# Side-chain recognition between a nanobody and a phage tail assembly protein

The target is a phage tail assembly protein from Pseudomonas.

Target sequence: MNQATVKKVPAWLSLSALAAVVTLTRPSNANGVLVETFTLRAPVVREVRAADKASNGDEEQRELMLFAGLAEVGVKDLEGLKLTDYRRVQAAYSHLVPETDYTNEMPSWLSVTTDQAVVTLSCPSEINGVSVDTLALRSPTVGDVRAANRDAAGDAEQRELVLFASLAGAPIADLEGLKLVDFNRLQAGYFRMDQDDGI

Starting nanobody, numbered sequentially along the chain: QLQLVESGGGLVQPGGSLRLSCEASGFTDSIIAMGWYRQAPGKQRELVAFIAPFYNKGYADSVKGRFTISRDNAKNTVYLQMNSLRPEDTAIYYCAATAQLLDPLKTYWGKGTPVTVSS

Here is the predicted structure of the unmutated complex.
Amino acid sequence: MNQATVKKVPAWLSLSALAAVVTLTRPSNANGVLVETFTLRAPVVREVRAADKASNGDEEQRELMLFAGLAEVGVKDLEGLKLTDYRRVQAAYSHLVPETDYTNEMPSWLSVTTDQAVVTLSCPSEINGVSVDTLALRSPTVGDVRAANRDAAGDAEQRELVLFASLAGAPIADLEGLKLVDFNRLQAGYFRMDQDDGI
Amino acid sequence: QLQLVESGGGLVQPGGSLRLSCEASGFTDSIIAMGWYRQAPGKQRELVAFIAPFYNKGYADSVKGRFTISRDNAKNTVYLQMNSLRPEDTAIYYCAATAQLLDPLKTYWGKGTPVTVSS
């Protein structure tokens, strides 16, 4: 039985491109008030980077800090959830930031040539003061790669921001404002553009 | 050159857990993605999981929900938490890193760490 249209959106989850509303199995404290739902914003790149830096490599702490920011609650509020309700929050996040599917030959949101990768954004974003619904990365030069490697100083996230900013002709701050799902689309485009076989 | 050293493999019973680690050294500033592959006896090497910057993760269908990849950005170390292990997970697990210097993207491989799931 093919269920491609309805799979994976539970009754307790309400999704949009910008947020997920999670219905809890029981009320829980949030900011000193009992609530019956948690609302997570779709993350932008800068939020993920901030959580990474604040957690010092502790993956559990990073997730808690990221989710707390997205839900505008404290980490202790998340720690107070029933485990099954925390799993609902995790599932909501997975819907907001789907895994990149490398088993498909070419996603519908990606067009790759030897000269560039063009991605369709999940929602319009502001790049160079203009609202755009696509974003292109030109093929990198030796100079682009050298500059990104030098500027990154071992920070792979910084390297990618520097590199993609140069390739997109956009400021790093604009890339940091992209929805994380859209930045992941750029990553997929870059990997496919640099390697004929893809990942 | 970039070197990858795996650890954490071993013998475990079905339903058990293992945590693999892989530490990269050398030209680590050029690493852009890391991952795990596995090769069972008589089979081709297959991708298990990868992680790219900003925690962009992907998994083989056969391990989704059971395996979790993570990375310590400060150490260029990648981990594979393997839960609910099954006999079909028996394989040599290889760490892989994709790096870009002046050449096209290149994948570097560890020596592999064996994992045996047997009752």
């Amino acid at each position: 039985m093919n269920q491609a249209t309805v799979k994976k959106v539970p009754a307790w989850l309400s999704l949009s491109a910008l947020a997920a509303v999670v219905t809890l199995t029981r009320p829980s404290n949030a900011n000193g008030v009992l609530v019956e739902t948690f609302t997570l914003r779709a993350p932008v790149v800068r939020e993920v980077r901030a959580a990474d830096k604040a957690s010092n490599g502790d993956e559990e702490q990073r997730e808690l800090m990221l989710f707390a920011g997205l839900a505008e609650v404290g980490v202790k509020d998340l720690e107070g959830l029933k485990l099954t309700d925390y799993r609902r929050v995790q599932a909501a996040y997975s819907h907001l930031v789907p895994e990149t599917d490398y088993t498909n030959e070419m996603p519908s949101w990606l067009s790759v040539t030897t000269d560039q990768a063009v991605v369709t954004l999940s929602c319009p974003s502001e790049i160079n003061g203009v609202s755009v619904d696509t974003l292109a990365l030109r093929s990198p030069t030796v100079g682009d790669v050298r500059a990104a490697n030098r500027d990154a100083a071992g920070d792979a996230e910084q390297r990618e921001l520097v590199l993609f900013a140069s390739l997109a002709g956009a400021p790093i701050a604009d890339l940091e404002g992209l929805k994380l799902v859209d930045f992941n689309r750029l990553q997929a485009g870059y990997f496919r553009m640099d390697q004929d076989d893809g990942i | 050159q970039l070197q990858l050293v795996e650890s954490g493999g071993g013998l475990v019973q079905p339903g058990g857990s293992l945590r693999l680690s892989c530490e990269a050294s050398g030209f680590t500033d050029s690493i852009i993605a890391m991952g795990w592959y596995r090769q069972a006896p008589g089979k081709q090497r297959e991708l298990v999981a990868f992680i790219a910057p900003f925690y962009n993760k992907g998994y083989a269908d056969s391990v989704k929900g059971r395996f979790t990849i993570s990375r310590d950005n400060a150490k260029n170390t990648v981990y594979l938490q393997m839960n609910s292990l099954r006999p079909e997970d028996t394989a040599i697990y290889y760490c892989a890193a994709t790096a870009q210097l002046l050449d096209p993207l290149k994948t570097y491989w560890g020596k592999g760490t064996p994992v045996t799931v047997s009752s």

All structures and binding outcomes here are computed predictions, with no affinity measurements behind them.

Trial 1. The starting nanobody receives Y55Q/L102D/P104I. Its Y55, in CDR2, hydrogen-bonds to target D52 and lies against D52, E59 and R62. In CDR3, L102 rests on target R146, while P104 grazes target D194. Predicted affinity is lower. The variant cannot be placed reliably on the target, so its contacts are unknown, and no single substitution can be blamed.

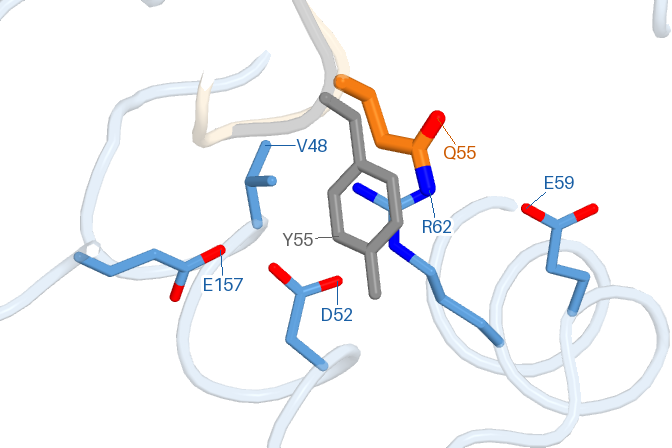
Y55Q is shown near target D52, E59 and R62, with the old side chain gray, the new one orange and target residues blue. Dashes in these pictures mark polar contacts in a single prediction; the text counts only contacts that most of the models share.

Trial 2. D29S, also made on the starting design, alters a CDR1 aspartate that sits against target loop residue G154. The substitution lowers predicted affinity. Again no dependable model of the complex emerges. The smaller serine may offer the loop too little surface, but there are no contacts to confirm this.

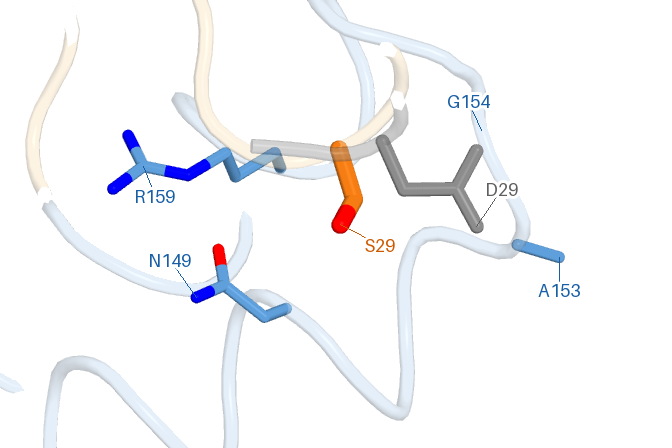
D29S is shown with target N149, A153, G154 and R159.

Trial 3. I32A/P53N/Y55N changes CDR1 and CDR2 together. Binder I32 touches target R159 and F191, binder P53 touches target E157 and E160, and binder Y55 bonds to target D52. Predicted affinity is about the same, and the starting design is retained. N53 adds a hydrogen bond to target E160, but A32 has no lasting contact and N55 keeps only target R62. Binder F54 and Q100 also lose contacts with target R49 and N149, respectively. The new bond may offset these losses.

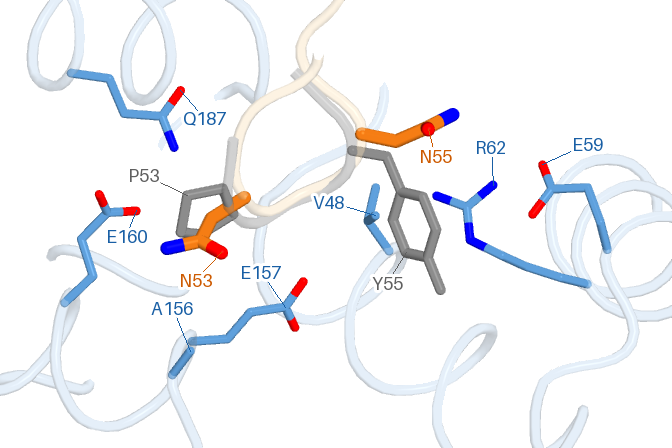
P53N/Y55N appears among target R62, E157, E160 and Q187.

Trial 4. I32Y/P53H/P104G puts aromatic rings at the binder positions facing target F191 and E160, and removes the proline at the edge of target D194. Predicted affinity is higher, making this the best design so far. Y32 lies against target E160, Y190 and F191. H53 contacts target A156, E157 and E160 and hydrogen-bonds to the last, while G104 remains peripheral. Binder L102 gains target V145, although F54, Y59 and Q100 of the binder each lose an interaction. Broader packing may account for the gain, but the credit cannot be divided among the three substitutions.

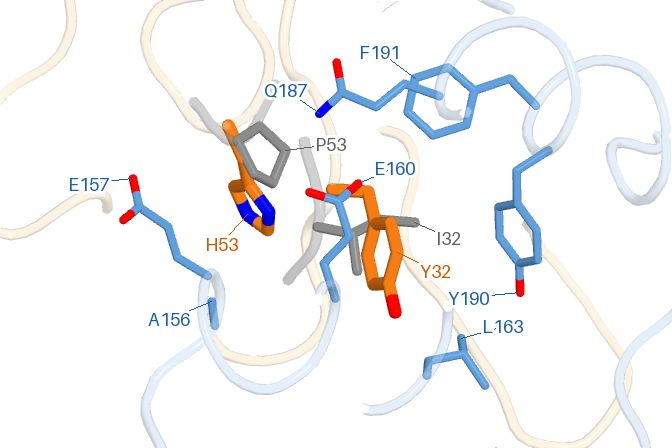
I32Y/P53H is drawn with target A156, E157, E160, Y190 and F191.

Trial 5. Y55G/L102E is made on this new background. It removes the tyrosine that meets target D52, E59 and R62, and puts an acid in place of the leucine on target V145 and R146. Predicted affinity falls. E102 forms a salt bridge with target R146 but leaves V145, and G55 only brushes target R62. The ion pair apparently fails to repay the interactions surrendered at the two sites.

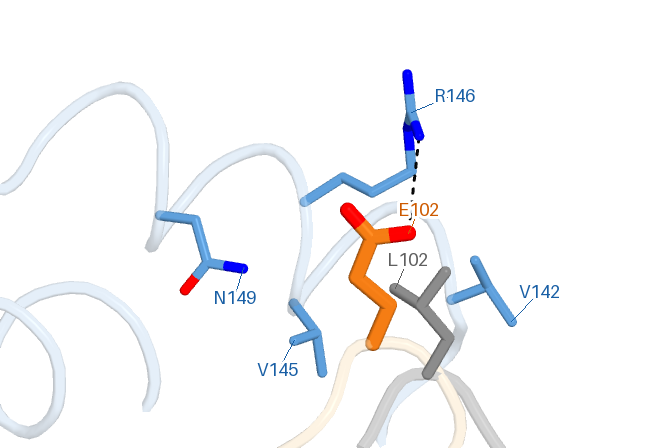
L102E is shown beside target V142, V145, R146 and N149.

Trial 6. Y55V changes only the binder tyrosine that hydrogen-bonds to target D52 and leans on E59 and R62. The result is a far lower predicted affinity, with no trustworthy bound arrangement to inspect. A short, branched hydrocarbon is probably a poor partner for these three charged helical residues, since it can shield them from water without offering a hydrogen bond.

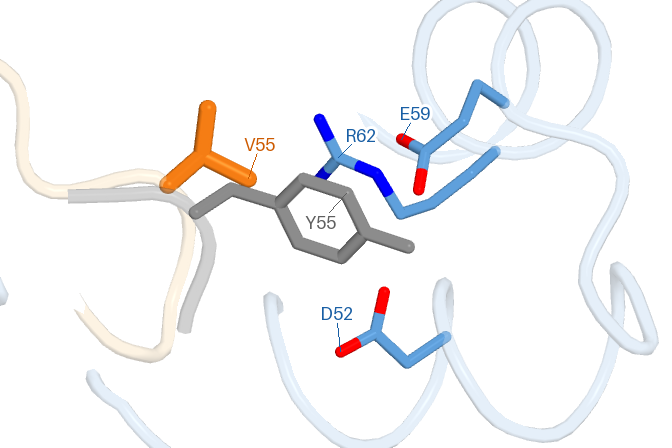
Y55V appears with target D52, E59 and R62.

Trial 7. Y32V shrinks the CDR1 residue that spans target E160, Y190 and F191. Predicted affinity rises, and the substitution is carried forward. V32 touches only target F191. Binder H53 exchanges its hydrogen bond to target E160 for a backbone bond to target Q187, and binder K57 gains a salt bridge with target E59. A compact hydrophobic group may be enough for the phenylalanine while leaving CDR2 room to settle.

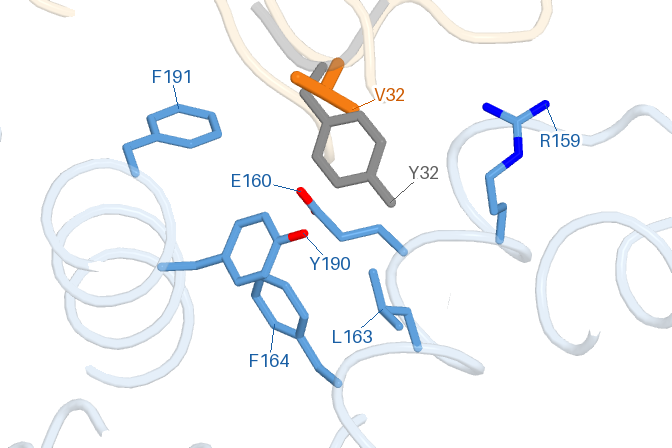
Y32V is drawn among target R159, E160, Y190 and F191.

Trial 8. Y55D/L102E introduces two acids. In the model of the best design so far, Y55 rests only on target R62, and L102 on target V142, V145 and R146. Predicted affinity is essentially unchanged, and neither substitution is kept. E102 again trades hydrophobic contact for a salt bridge with target R146, while D55 scarcely reaches target R62. Binder K57 loses its salt bridge but joins binder F50 in contacting target T100, and binder S30 gains a backbone bond to target R159. Gains and losses seem to cancel.

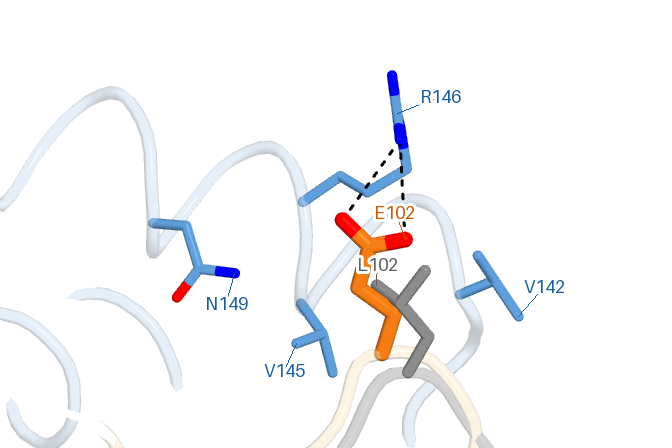
L102E is shown facing target V142, V145 and R146.

Trial 9. H53K replaces a histidine that lies against target A156, E157 and E160 and hydrogen-bonds to the A156 backbone. The lysine variant has lower predicted affinity. K53 keeps the same packing partners and the backbone bond to target Q187, and binder A52 gains target F191. The bond to target A156 disappears, and no salt bridge forms with either glutamate. The contacts do not clearly explain the decline, but nearby acids evidently do not guarantee a reward for positive charge.

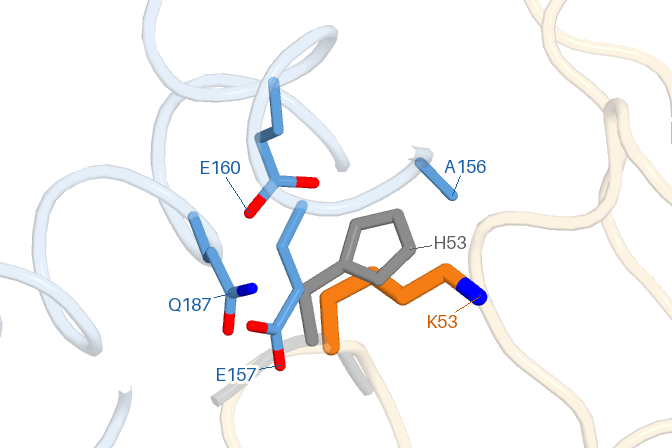
H53K appears beside target A156, E157, E160 and Q187.

Trial 10. H53Y substitutes a larger ring for the same histidine on target A156, E157 and E160. Predicted affinity drops sharply. Y53 retains packing with target A156 and E157 and the backbone bond to Q187, but loses both E160 and the hydrogen bond to A156. Binder S30 gains a backbone bond to target R159. The rigid phenol may be too bulky to seat against this helix.

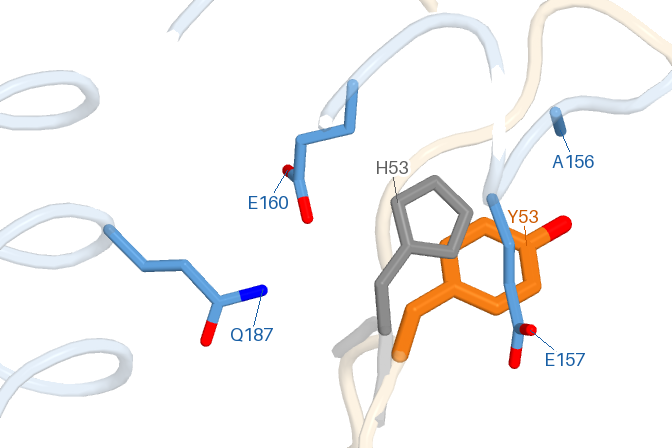
H53Y is drawn with target A156, E157, E160 and Q187.

Trial 11. S30G/I31K alters two CDR1 residues at the rim of the interface, where S30 skims target R159 and I31 skims target A156. The pair gives lower predicted affinity. Both new residues remain marginal, but binder A33 loses contact with target F191. The effect may be indirect, perhaps through a change in the shape or flexibility of CDR1.

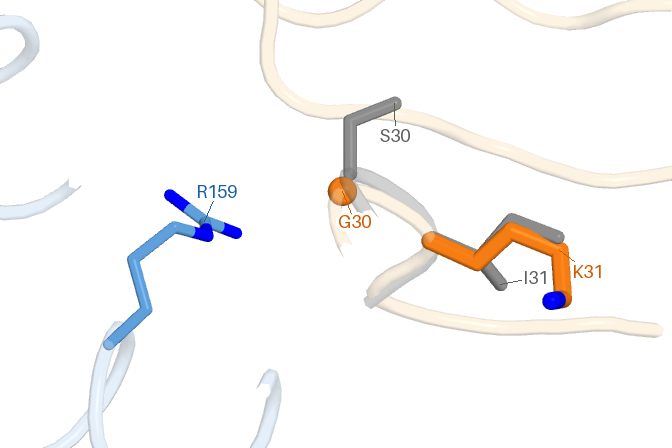
S30G/I31K is shown near target R159.

Trial 12. S30D/H53Y changes the serine at the fringe of target R159 along with the histidine on target A156, E157 and E160. Predicted affinity is much lower. D30 forms a salt bridge with target R159, and binder Y55 gains a hydrogen bond to target E59, yet Y53 keeps only target A156 as a packing partner. Given trial 10, the tyrosine at 53 is the likely liability, and the added ion pair does not rescue it.

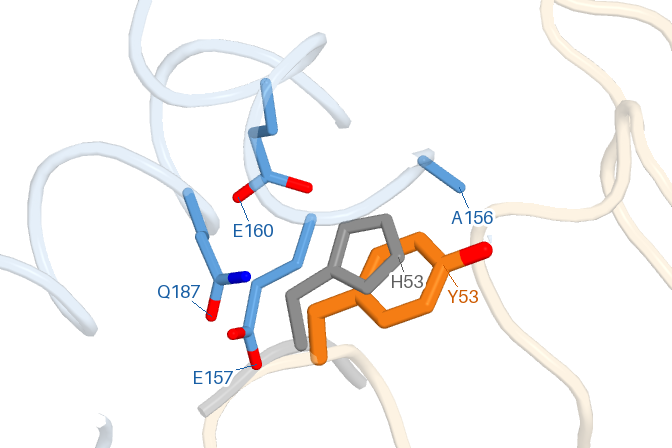
H53Y appears among target A156, E157, E160 and Q187.

Trial 13. H53L/G58N places an aliphatic residue at the histidine's site on target A156, E157 and E160, and gives a side chain to a glycine that hardly meets target E99. Higher predicted affinity makes this the best design so far. L53 keeps all three packing partners and the backbone bond to target Q187, while N58 hydrogen-bonds to the backbone of target T100. Binder F54 gains target E160, and framework R71 gains a backbone bond to target E59. Leucine plausibly suits the methylene groups of the glutamates while asparagine secures a neighboring loop, but neither substitution is tested alone.

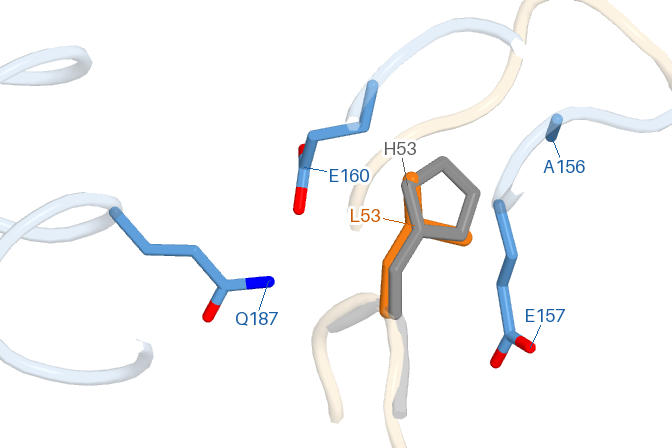
H53L is shown against target A156, E157, E160 and Q187.

Trial 14. V32L/N56Y/K57E alters three engaged binder residues. V32 touches target F191, N56 lies on target N184 and hydrogen-bonds to Q187, and K57 pairs with target E59. A large fall in predicted affinity follows. L32 still meets target F191. Y56 contacts target E99 and N184 and bonds to the T100 backbone, but gives up Q187. E57 loses the salt bridge, and the contacts just gained by binder F54 and R71 vanish. Charge reversal near an acidic surface and crowding at position 56 are both plausible causes.

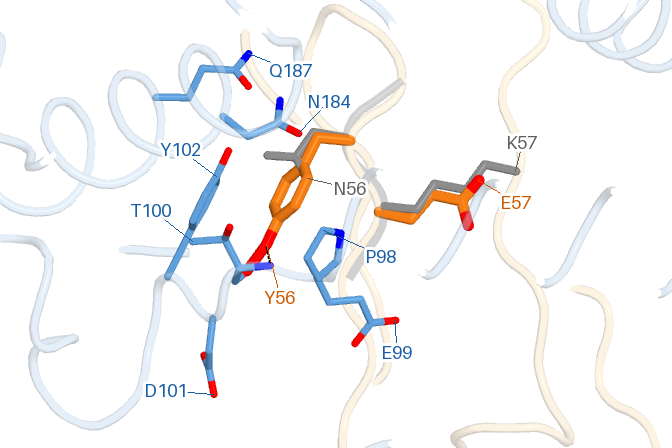
N56Y/K57E is drawn with target E99, T100, N184 and Q187.

Trial 15. Q100W enlarges a CDR3 glutamine that contacts target V145 and Y190 and hydrogen-bonds to the latter. Predicted affinity comes out lower. W100 preserves those interactions and adds target R159 and L163, while binder D29 loses target G154. The indole may win its extra surface by displacing CDR1, so that a local gain costs the interface as a whole.

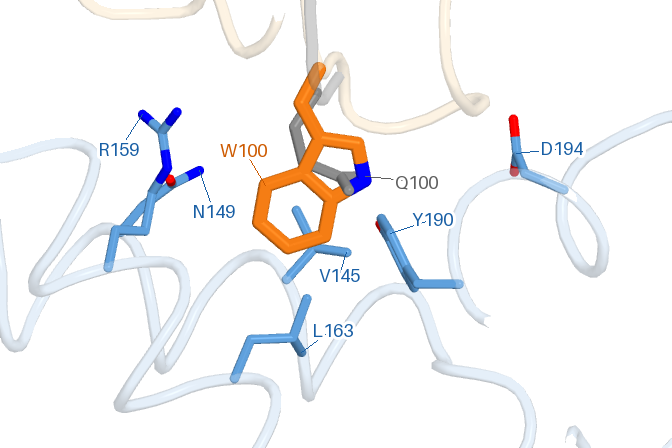
Q100W appears with target V145, R159, L163 and Y190.

Trial 16. D29Y replaces the aspartate that touches target G154 and makes a backbone hydrogen bond to target R159. Predicted affinity holds roughly level, so the aspartate stays. Y29 keeps the bond and spreads across target G154, D155, A156 and R159. The negative charge thus appears dispensable, and wider coverage of this patch seems to add little.

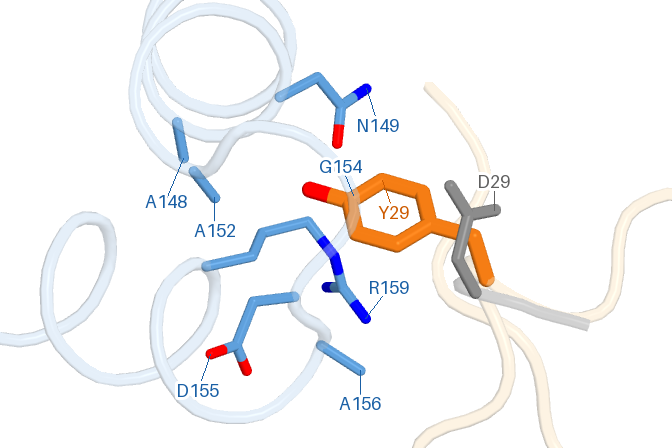
D29Y is shown beside target G154, D155, A156 and R159.

Trial 17. A52S adds a hydroxyl to the CDR2 alanine resting on target F191. Predicted affinity is far lower. S52 leaves that ring and only grazes target Y102 and Q187, while binder F54 loses its backbone bond to target E157 and its contact with E160. A hydroxyl is probably costly to bury here, and the disturbance appears to spread along CDR2.

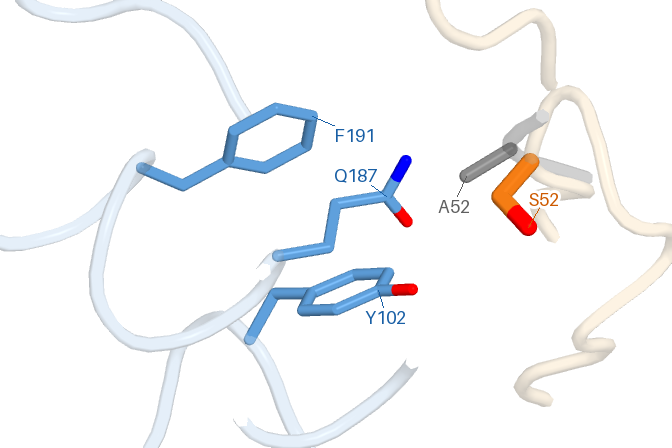
A52S is drawn with target Y102, Q187 and F191.

The best design overall comes from trial 13. It differs from the start by I32V/P53L/G58N/P104G, has far higher predicted affinity, and forms a confidently modelled interface.

Final sequence: QLQLVESGGGLVQPGGSLRLSCEASGFTDSIVAMGWYRQAPGKQRELVAFIALFYNKNYADSVKGRFTISRDNAKNTVYLQMNSLRPEDTAIYYCAATAQLLDGLKTYWGKGTPVTVSS

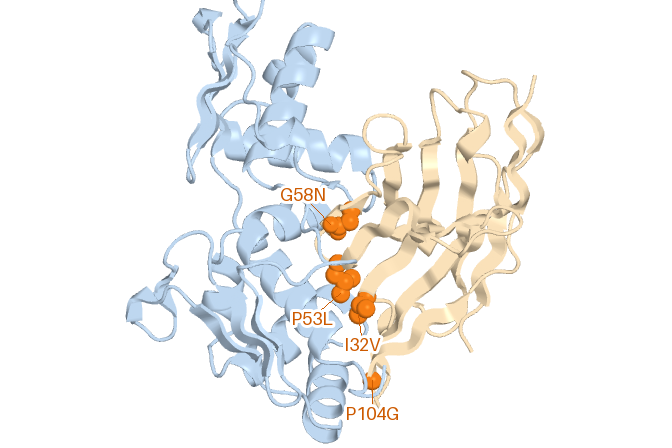
The final complex is shown with the target pale blue, the binder pale orange and side chains that differ from the start as orange spheres.

The predictions favor an interface centered on CDR2. Binder F54, never varied here, lies among target V45, R49, E157, E160, L161 and F183. Beside it, the preferred design has leucine at 53 across target A156, E157 and E160, and small nonpolar residues at 32 and 52 against target F191. Polar partners surround this core: binder Y55 bonds to target D52, N56 to target Q187, K57 to target E59, and N58 to the backbone of target T100. CDR3 contributes glutamine at 100 for target Y190, leucine at 102 for target V145 and R146, and leucine at 105 for target Y190, F191 and D194.

Among single substitutions, the predictions most strongly disfavor serine at binder position 52, tyrosine at 53 and valine at 55, followed by serine at 29, lysine at 53 and tryptophan at 100. Small polar residues at 55 are tolerated in some combinations, and variants with new salt bridges to target R146 or R159 bring no predicted gain. Overall, the predictions favor side chains that fit compactly and preserve their neighbors' interactions over those that simply add bulk or charge.